The target is a cysteine-rich VLP domain-containing protein from Eubacteriales, or possibly one domain of it.

Target sequence: MTKPICKRCLLRELDGTYFQSIYEYIQNLPEELKADPETYAARLAKCRACDHLVNGMCELCGCFVEVRAAKKKQRCAQSAEIW

Starting minibinder sequence: GDLEEIFERLRTLSERIDFFKRFLSEQKEKVQELLRDDDDDDDDSDTKRKRRTFISILSTQIYRAERLLENGRMSEDAIEDAFNVILLLLRRLQ

Predicted structure:
């Protein structure tokens, strides 16, 4: 049986035991570079509705969306109009 | 770590891309070996299932980054994040 693929799942919705260092990386981003919490949550909600999201990673950006969306100056890899 | 220092000292985006491509290729081979290695005694444990799932996710991220990089679709910021994140995940396996 193949391992489960979780479409439209954030990394935090997977088993987080091995991913703790990624959450620390996000937390330790300089505060002046971070999106505010409301912006971050809104961006993640849009990513969670996107067909490109698989196991927390966007097929278009090459990294976990929880990392990219946390950065104030970043935009959605598909379209800056999305977020 | 030595890899972070080397990456930070690279002077151009082109050098960072070439370094990152080589890094991804090397880690891809290591991760594929881990996915091939099954240990029958380990398949029943929740810890071993979580480890196999983690390795599969890491393999997917390496593959995705490789493809985007080959297609010229990774910004320098994305390369830096992907490099740091992949390195953190690999160190978790050790």
């Amino acid at each position: 049986m193949t391992k489960p693929i979780c479409k439209r799942c954030l990394l935090r919705e997977l088993d987080g035991t091995y991913f703790q260092s990624i959450y620390e990386y996000i937390q330790n981003l300089p505060e002046e570079l971070k999106a505010d919490p409301e912006t971050y949550a809104a961006r993640l909600a849009k990513c969670r509705a996107c067909d490109h999201l698989v196991n927390g990673m966007c097929e278009l950006c090459g990294c976990f969306v929880e990392v990219r969306a946390a950065k104030k100056k970043q935009r959605c890899a598909q379209s800056a109009e999305i977020w | 770590g030595d890899l972070e220092e080397i990456f930070e000292r690279l002077r151009t985006l082109s050098e960072r891309i070439d370094f990152f491509k080589r890094f991804l290729s090397e880690q891809k081979e290591k991760v594929q070996e881990l996915l091939r290695d099954d240990d029958d005694d380990d398949d029943d444990s929740d810890t071993k299932r979580k480890r196999r799932t983690f390795i599969s996710i890491l393999s997917t991220q390496i593959y995705r980054a490789e493809r985007l990089l080959e297609n010229g679709r990774m910004s320098e910021d994305a390369i830096e994040d992907a490099f740091n994140v992949i390195l953190l995940l690999l160190r978790r396996l050790q």

All structures and outcomes here are predicted by a model, and none has been measured in an experiment.

What happens when the starting binder takes three substitutions: tyrosine 63 to glutamate, leucine 68 to alanine and aspartate 77 to glutamate? Tyr63 has no steady contact, Leu68 rests on the target's Leu60 and Cys61, and Asp77 forms a salt bridge with its Lys71 and a hydrogen bond with its Gln74.

Prediction: This design is expected to be a stronger binder and becomes the incumbent, the best so far. Ala68 only grazes the target, while Glu77 keeps both polar links and also packs against Lys71. Its extra reach may help, though no substitution can be credited alone.

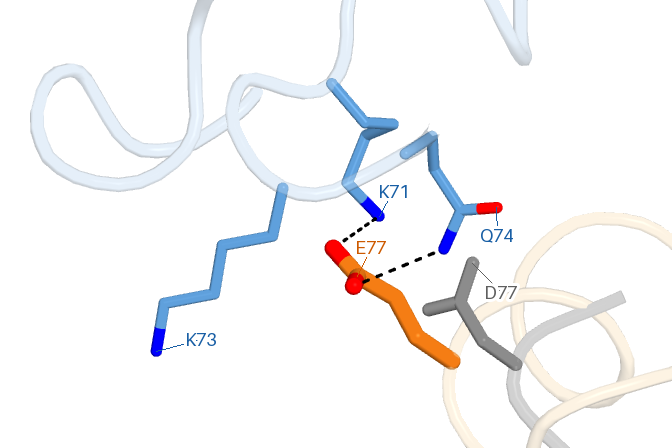
Aspartate 77 to glutamate near the target's Lys71 and Gln74, with the old side chain gray, the new orange and target residues blue. These views use one predicted model apiece and draw its polar contacts as dashes; a bond that most other predictions lack is treated as absent in the text.

How does the incumbent respond to arginine 64 to isoleucine, aspartate 81 to tryptophan and arginine 92 to valine? Arg64 contacts the target's Val54, Met57 and Glu59, Asp81 hydrogen-bonds to its Tyr25 and pairs with its Lys71, and Arg92 lies against its Tyr18.

Prediction: The design is far less likely to bind, by the model, which cannot place it reliably. Burdening Asp81's polar site with a bulky, uncharged ring is one plausible cause.

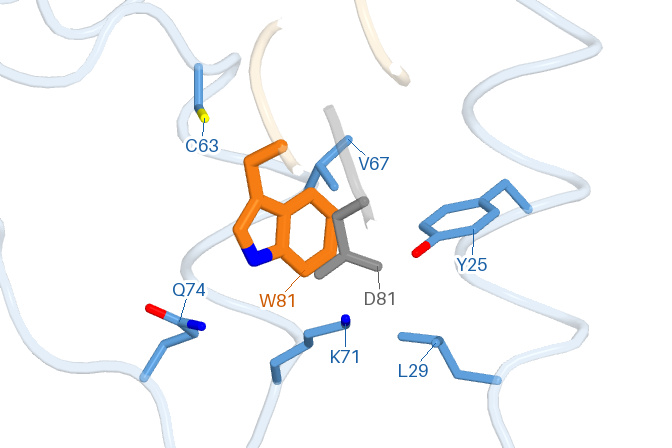
Aspartate 81 to tryptophan, with the target's Tyr25, Val67 and Lys71.

What follows from phenylalanine 54 to isoleucine with leucine 89 to tryptophan? Phe54 packs against the target's Tyr18 and Phe19, and Leu89 against its Phe19, Ile22 and Phe64.

Prediction: A poorer predicted binder results, in a different pose. Ile54 has no lasting contact, and Trp89 sits by the target's Ser21 and Glu24, hydrogen-bonding to the Ser21 backbone. Tryptophan may be too large for leucine's hydrophobic niche.

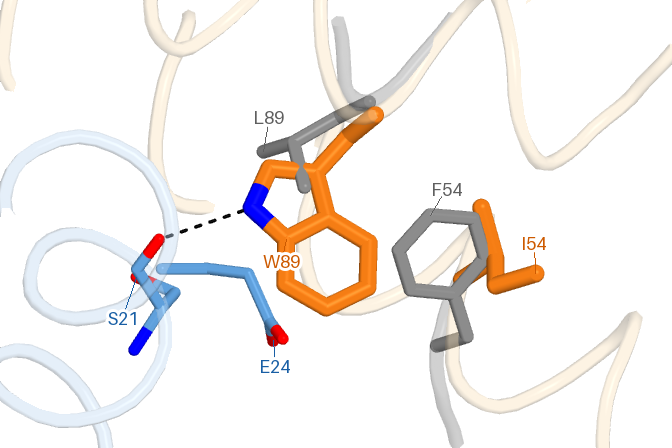
Leucine 89 to tryptophan and phenylalanine 54 to isoleucine, with the old binder laid onto the new pose and the target's Ser21 and Glu24 drawn.

What does arginine 92 to glutamine do alone? Arg92, on the binder's fourth helix, leans on the target's Tyr18.

Prediction: The design is expected to be a weaker binder. Gln92 still touches Tyr18, so the contacts offer little explanation, though a long, positive side chain may suit the aromatic ring better.

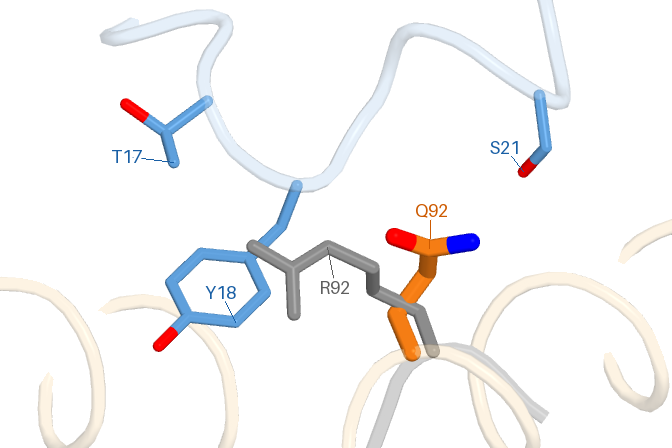
Arginine 92 to glutamine beside the target's Thr17, Tyr18 and Ser21.

How does phenylalanine 54 to leucine fare? From the binder's third helix, Phe54 reaches both Tyr18 and Phe19 of the target.

Prediction: It is about as likely to bind, by the model, and the incumbent stays. Leu54 keeps Tyr18 but loses Phe19. New contacts elsewhere, including a hydrogen bond from the binder's Ser75 to the target's Gln74, may compensate.

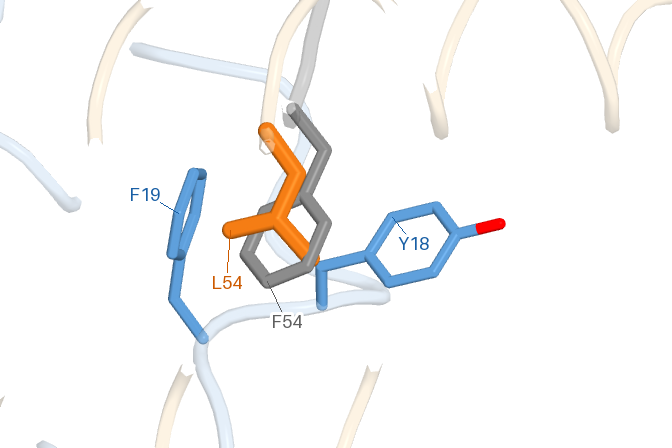
Phenylalanine 54 to leucine, with the target's Tyr18 and Phe19.

What about arginine 51 to leucine with alanine 82 to serine? Arg51 only brushes the target's Tyr18, as Ala82 does its Gly62 and Cys63.

Prediction: This is a poorer predicted binder. Leu51 now packs on Tyr18 and Ser82 hydrogen-bonds to the Gly62 backbone, while the binder's Leu88 loses the target's Ile22. The contacts do not clearly explain the decline.

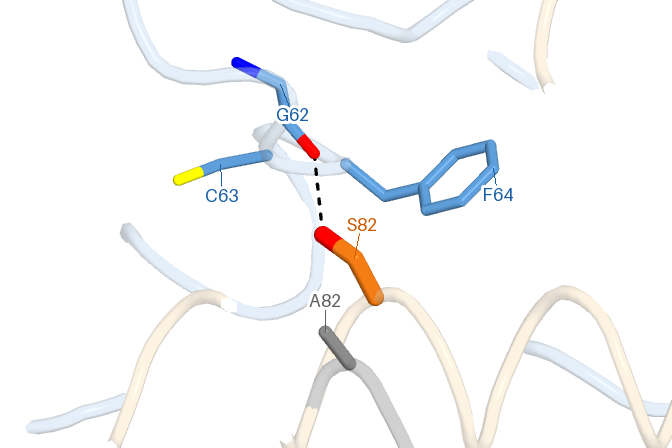
Alanine 82 to serine by the target's Gly62, Cys63 and Phe64.

What if aspartate 2 to glutamate accompanies arginine 92 to glutamine? Asp2, in the first helix, has no steady contact, and Arg92 meets the target's Tyr18.

Prediction: The design is an equally good predicted binder, and the incumbent remains. Glu2 makes no steady contact either, and Gln92 retains Tyr18. The binder's Ala65 and Ser75 gain contacts with the target's Gly62 and Gln74. Glutamine's earlier cost thus seems modest or dependent on context.

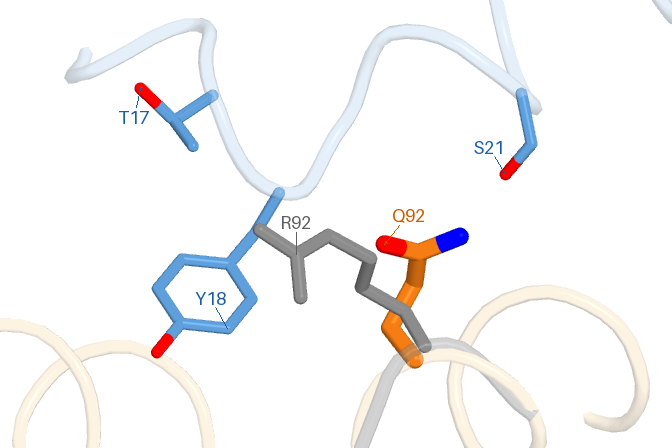
Arginine 92 to glutamine, with the target's Thr17, Tyr18 and Ser21.

What comes of lysine 50 to phenylalanine, aspartate 81 to tryptophan and arginine 92 to leucine? Lys50 forms a salt bridge with the target's Asp15, Asp81 links its Tyr25 and Lys71, and Arg92 rests on its Tyr18.

Prediction: A much weaker binder is expected, and no dependable pose emerges. Both designs lacking a pose put tryptophan at 81 and a hydrophobic residue at 92, so either substitution could be responsible.

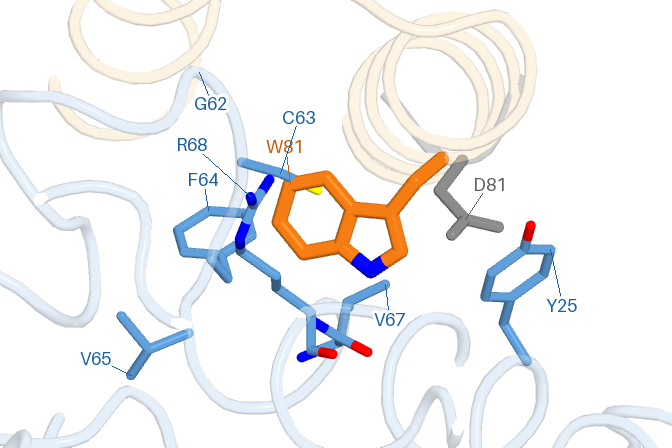
Aspartate 81 to tryptophan, laid onto the earlier design's pose, near the target's Tyr25, Cys63 and Val67.

How do glutamate 26 to arginine and alanine 82 to glutamine compare with the incumbent? Glu26, in the second helix, has no steady contact, and Ala82 scarcely reaches the target's Gly62 and Cys63.

Prediction: The design is more likely to bind, by the model, and is the new incumbent. Arg26 makes no steady contact, but Gln82 hydrogen-bonds to the Gly62 backbone and packs on Cys63. Serine made that hydrogen bond too, so glutamine's added packing may matter, although neither was tested alone.

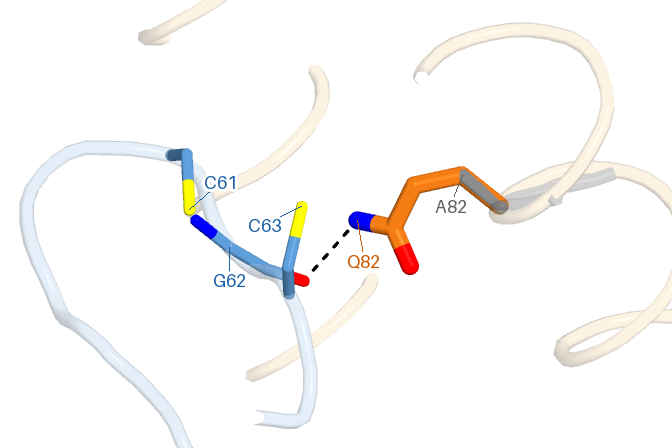
Alanine 82 to glutamine at the target's Cys61, Gly62 and Cys63.

What is the effect of asparagine 84 to methionine with arginine 92 to glutamine? Asn84 hydrogen-bonds to and packs against the target's Tyr25, while Arg92 contacts its Tyr18.

Prediction: The pair gives a far poorer predicted binder. Gln92 keeps Tyr18, but Met84 touches Tyr25 without the hydrogen bond, and the binder's Asp81 stops packing on that ring. Since Gln92 cost less in earlier designs, suspicion falls on losing the polar side chain at 84.

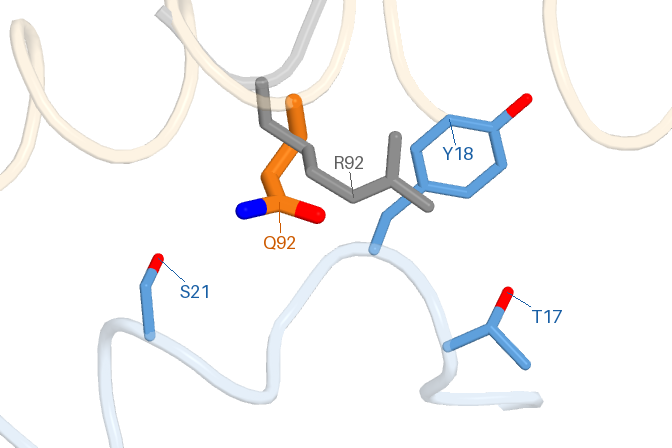
Arginine 92 to glutamine near the target's Thr17, Tyr18 and Ser21.

What happens with phenylalanine 54 to valine and aspartate 81 to glutamate? Phe54 lies on the target's Tyr18 and Phe19, and Asp81 bonds to both its Tyr25 and its Lys71.

Prediction: The model finds this design much less likely to bind. Val54 still reaches both rings, though the binder's Ile57 loses Phe19. Glu81 keeps the salt bridge and packs on the target's Val67, but gives up Tyr25. Aspartate's length may matter as much as its charge, though the smaller valine could share the blame.

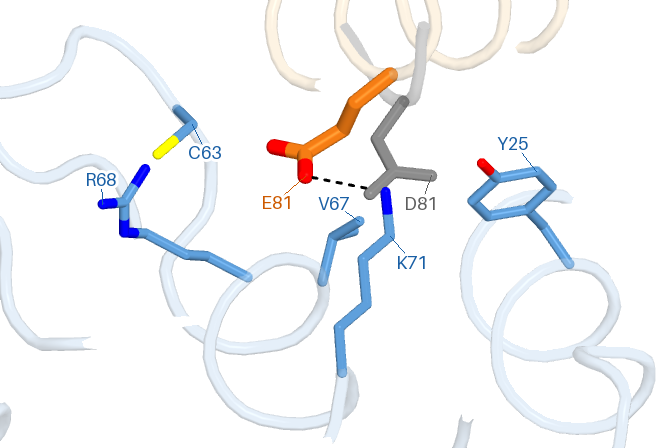
Aspartate 81 to glutamate, with the target's Tyr25, Val67 and Lys71.

Where do lysine 50 to tyrosine, alanine 68 to isoleucine and leucine 89 to glycine lead? Lys50 pairs with the target's Asp15, Ala68 touches its Cys61, and Leu89 nestles among its Phe19, Ile22 and Phe64.

Prediction: The design is expected to be a weaker binder, and its pose shifts. Tyr50 packs on the target's Asp15 and Tyr18, Ile68 keeps Cys61, and Gly89 merely skims Tyr18. The binder's Phe54 and Ile57 also lose Phe19. Glycine probably leaves the hydrophobic niche empty and may loosen the helix.

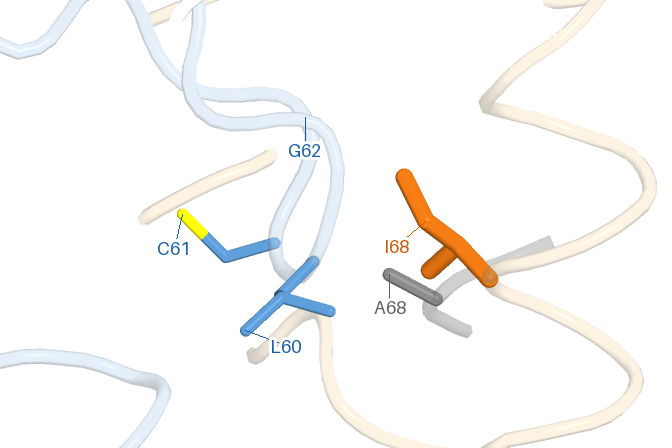
Alanine 68 to isoleucine beside the target's Leu60, Cys61 and Gly62.

What does arginine 64 to leucine do by itself? In the incumbent, Arg64 of the third helix packs against the target's Glu59 and Gly62 without a salt bridge.

Prediction: A better predicted binder emerges and takes over as incumbent. Leu64 contacts the target's Val54, Met57 and Glu59, and the binder's Gln61 gains a hydrogen bond to the target's Asn55 backbone, though some nearby packing is lost. Leucine likely suits the greasy valine and methionine better than a charged group does. Isoleucine here came with two other substitutions, so that design says little about this site.

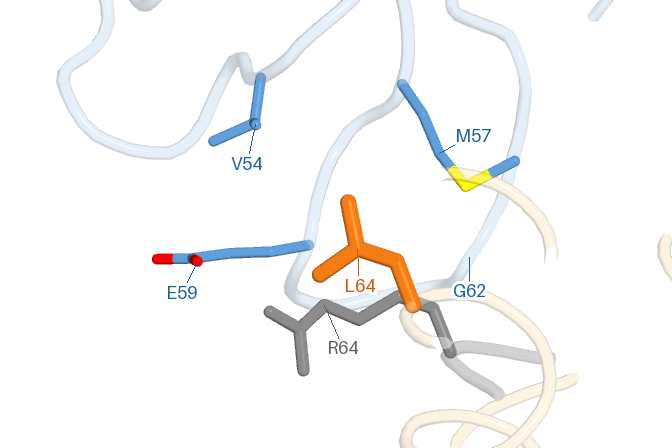
Arginine 64 to leucine among the target's Val54, Met57, Glu59 and Gly62.

How does lysine 50 to arginine turn out? Lys50 now only grazes the target's Asp15 and Tyr18.

Prediction: The design is less likely to bind, by the model. Arg50 forms a salt bridge with Asp15, but the binder's Ile57, Gln61 and Leu64 lose the target's Leu14, Asn55 and Val54 respectively. The bridge may draw the third helix away from a better seat.

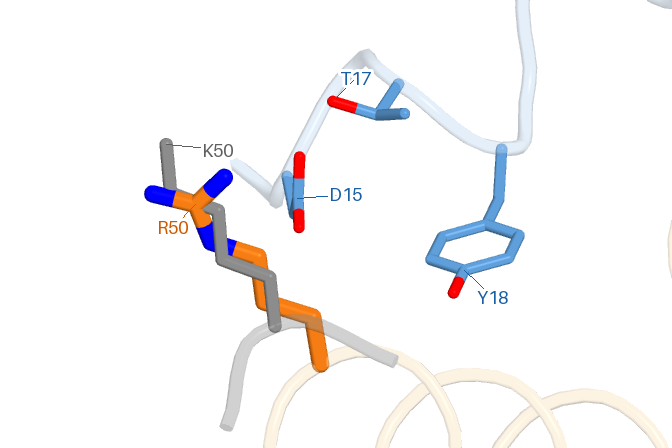
Lysine 50 to arginine, with the target's Asp15, Thr17 and Tyr18.

And if lysine 50 to arginine comes with alanine 78 to serine? Lys50 is in faint contact with the target's Asp15 and Tyr18, and Ala78 with its Cys63 and Arg68.

Prediction: Again the result is a poorer predicted binder. Ser78 hardly engages the target. Arg50 bridges to Asp15 and the same third-helix contacts disappear, suggesting that arginine is the cause.

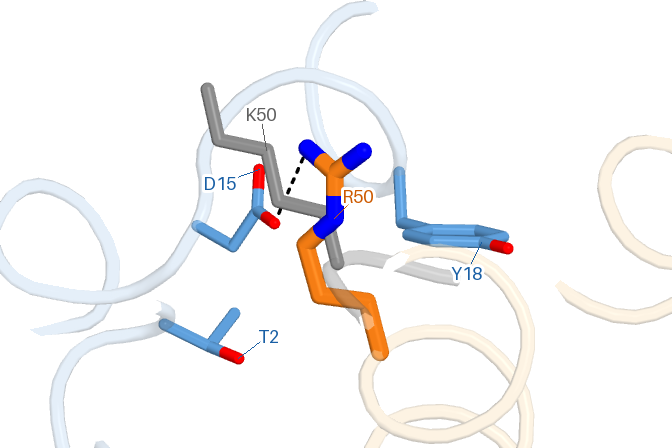
Lysine 50 to arginine near the target's Thr2, Asp15 and Tyr18.

What results from threonine 60 to leucine with valine 85 to alanine? Thr60 lightly touches the target's Val54 and Asn55, and Val85 packs against its Ile22, Tyr25 and Phe64.

Prediction: This is expected to be a far weaker binder. Leu60 reaches the target's Thr2, Pro4 and Met57, but Ala85 retains only Phe64, and the binder's Gln61 loses its hydrogen bond. Alanine may leave a central cavity, and the bulkier leucine may also disturb the third helix.

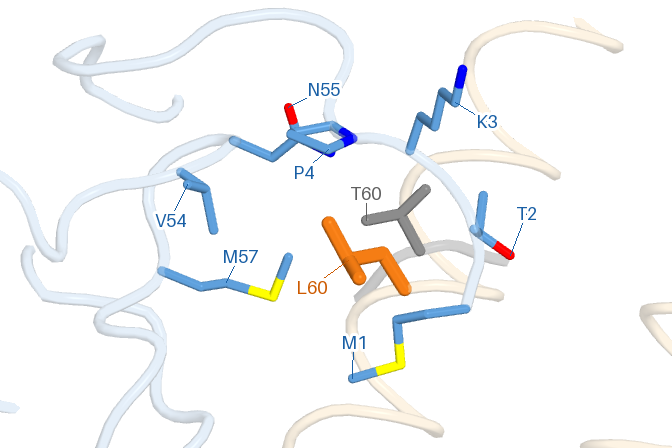
Threonine 60 to leucine, with the target's Thr2, Pro4, Val54, Asn55 and Met57.

The best design overall is the incumbent that introduced Leu64, which also carries Arg26, Glu63, Ala68, Glu77 and Gln82. It is a far better predicted binder than the start, and the model is confident of its interface.

Final sequence: GDLEEIFERLRTLSERIDFFKRFLSRQKEKVQELLRDDDDDDDDSDTKRKRRTFISILSTQIELAERALENGRMSEEAIEDQFNVILLLLRRLQ

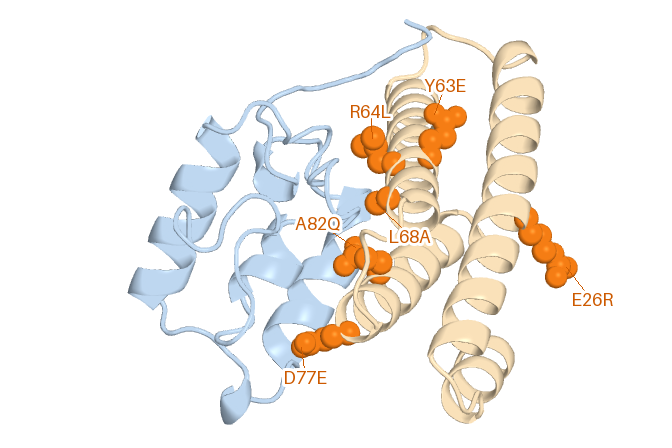
The whole final complex, with the target pale blue, the binder pale orange and side chains that differ from the start as orange spheres.

The predictions favor a binder whose third and fourth helices cover the target's hydrophobic patch with well-sized side chains. That means Val85 and Leu89 against the target's Ile22 and Phe64, phenylalanine or leucine at 54 on its Tyr18, and Leu64 on its Val54 and Met57. Around these, they favor precise polar partners: Asp81 and Asn84 for the target's Tyr25, Asp81 and Glu77 for its Lys71, Gln61 and Gln82 for its loop backbone, and preferably Arg92 beside its Tyr18.

They disfavor arginine at binder position 50, despite the salt bridge. On the less direct evidence of combined substitutions, they also disfavor lengthening Asp81, making 81 or 84 hydrophobic, shrinking Val85, and putting tryptophan or glycine at 89.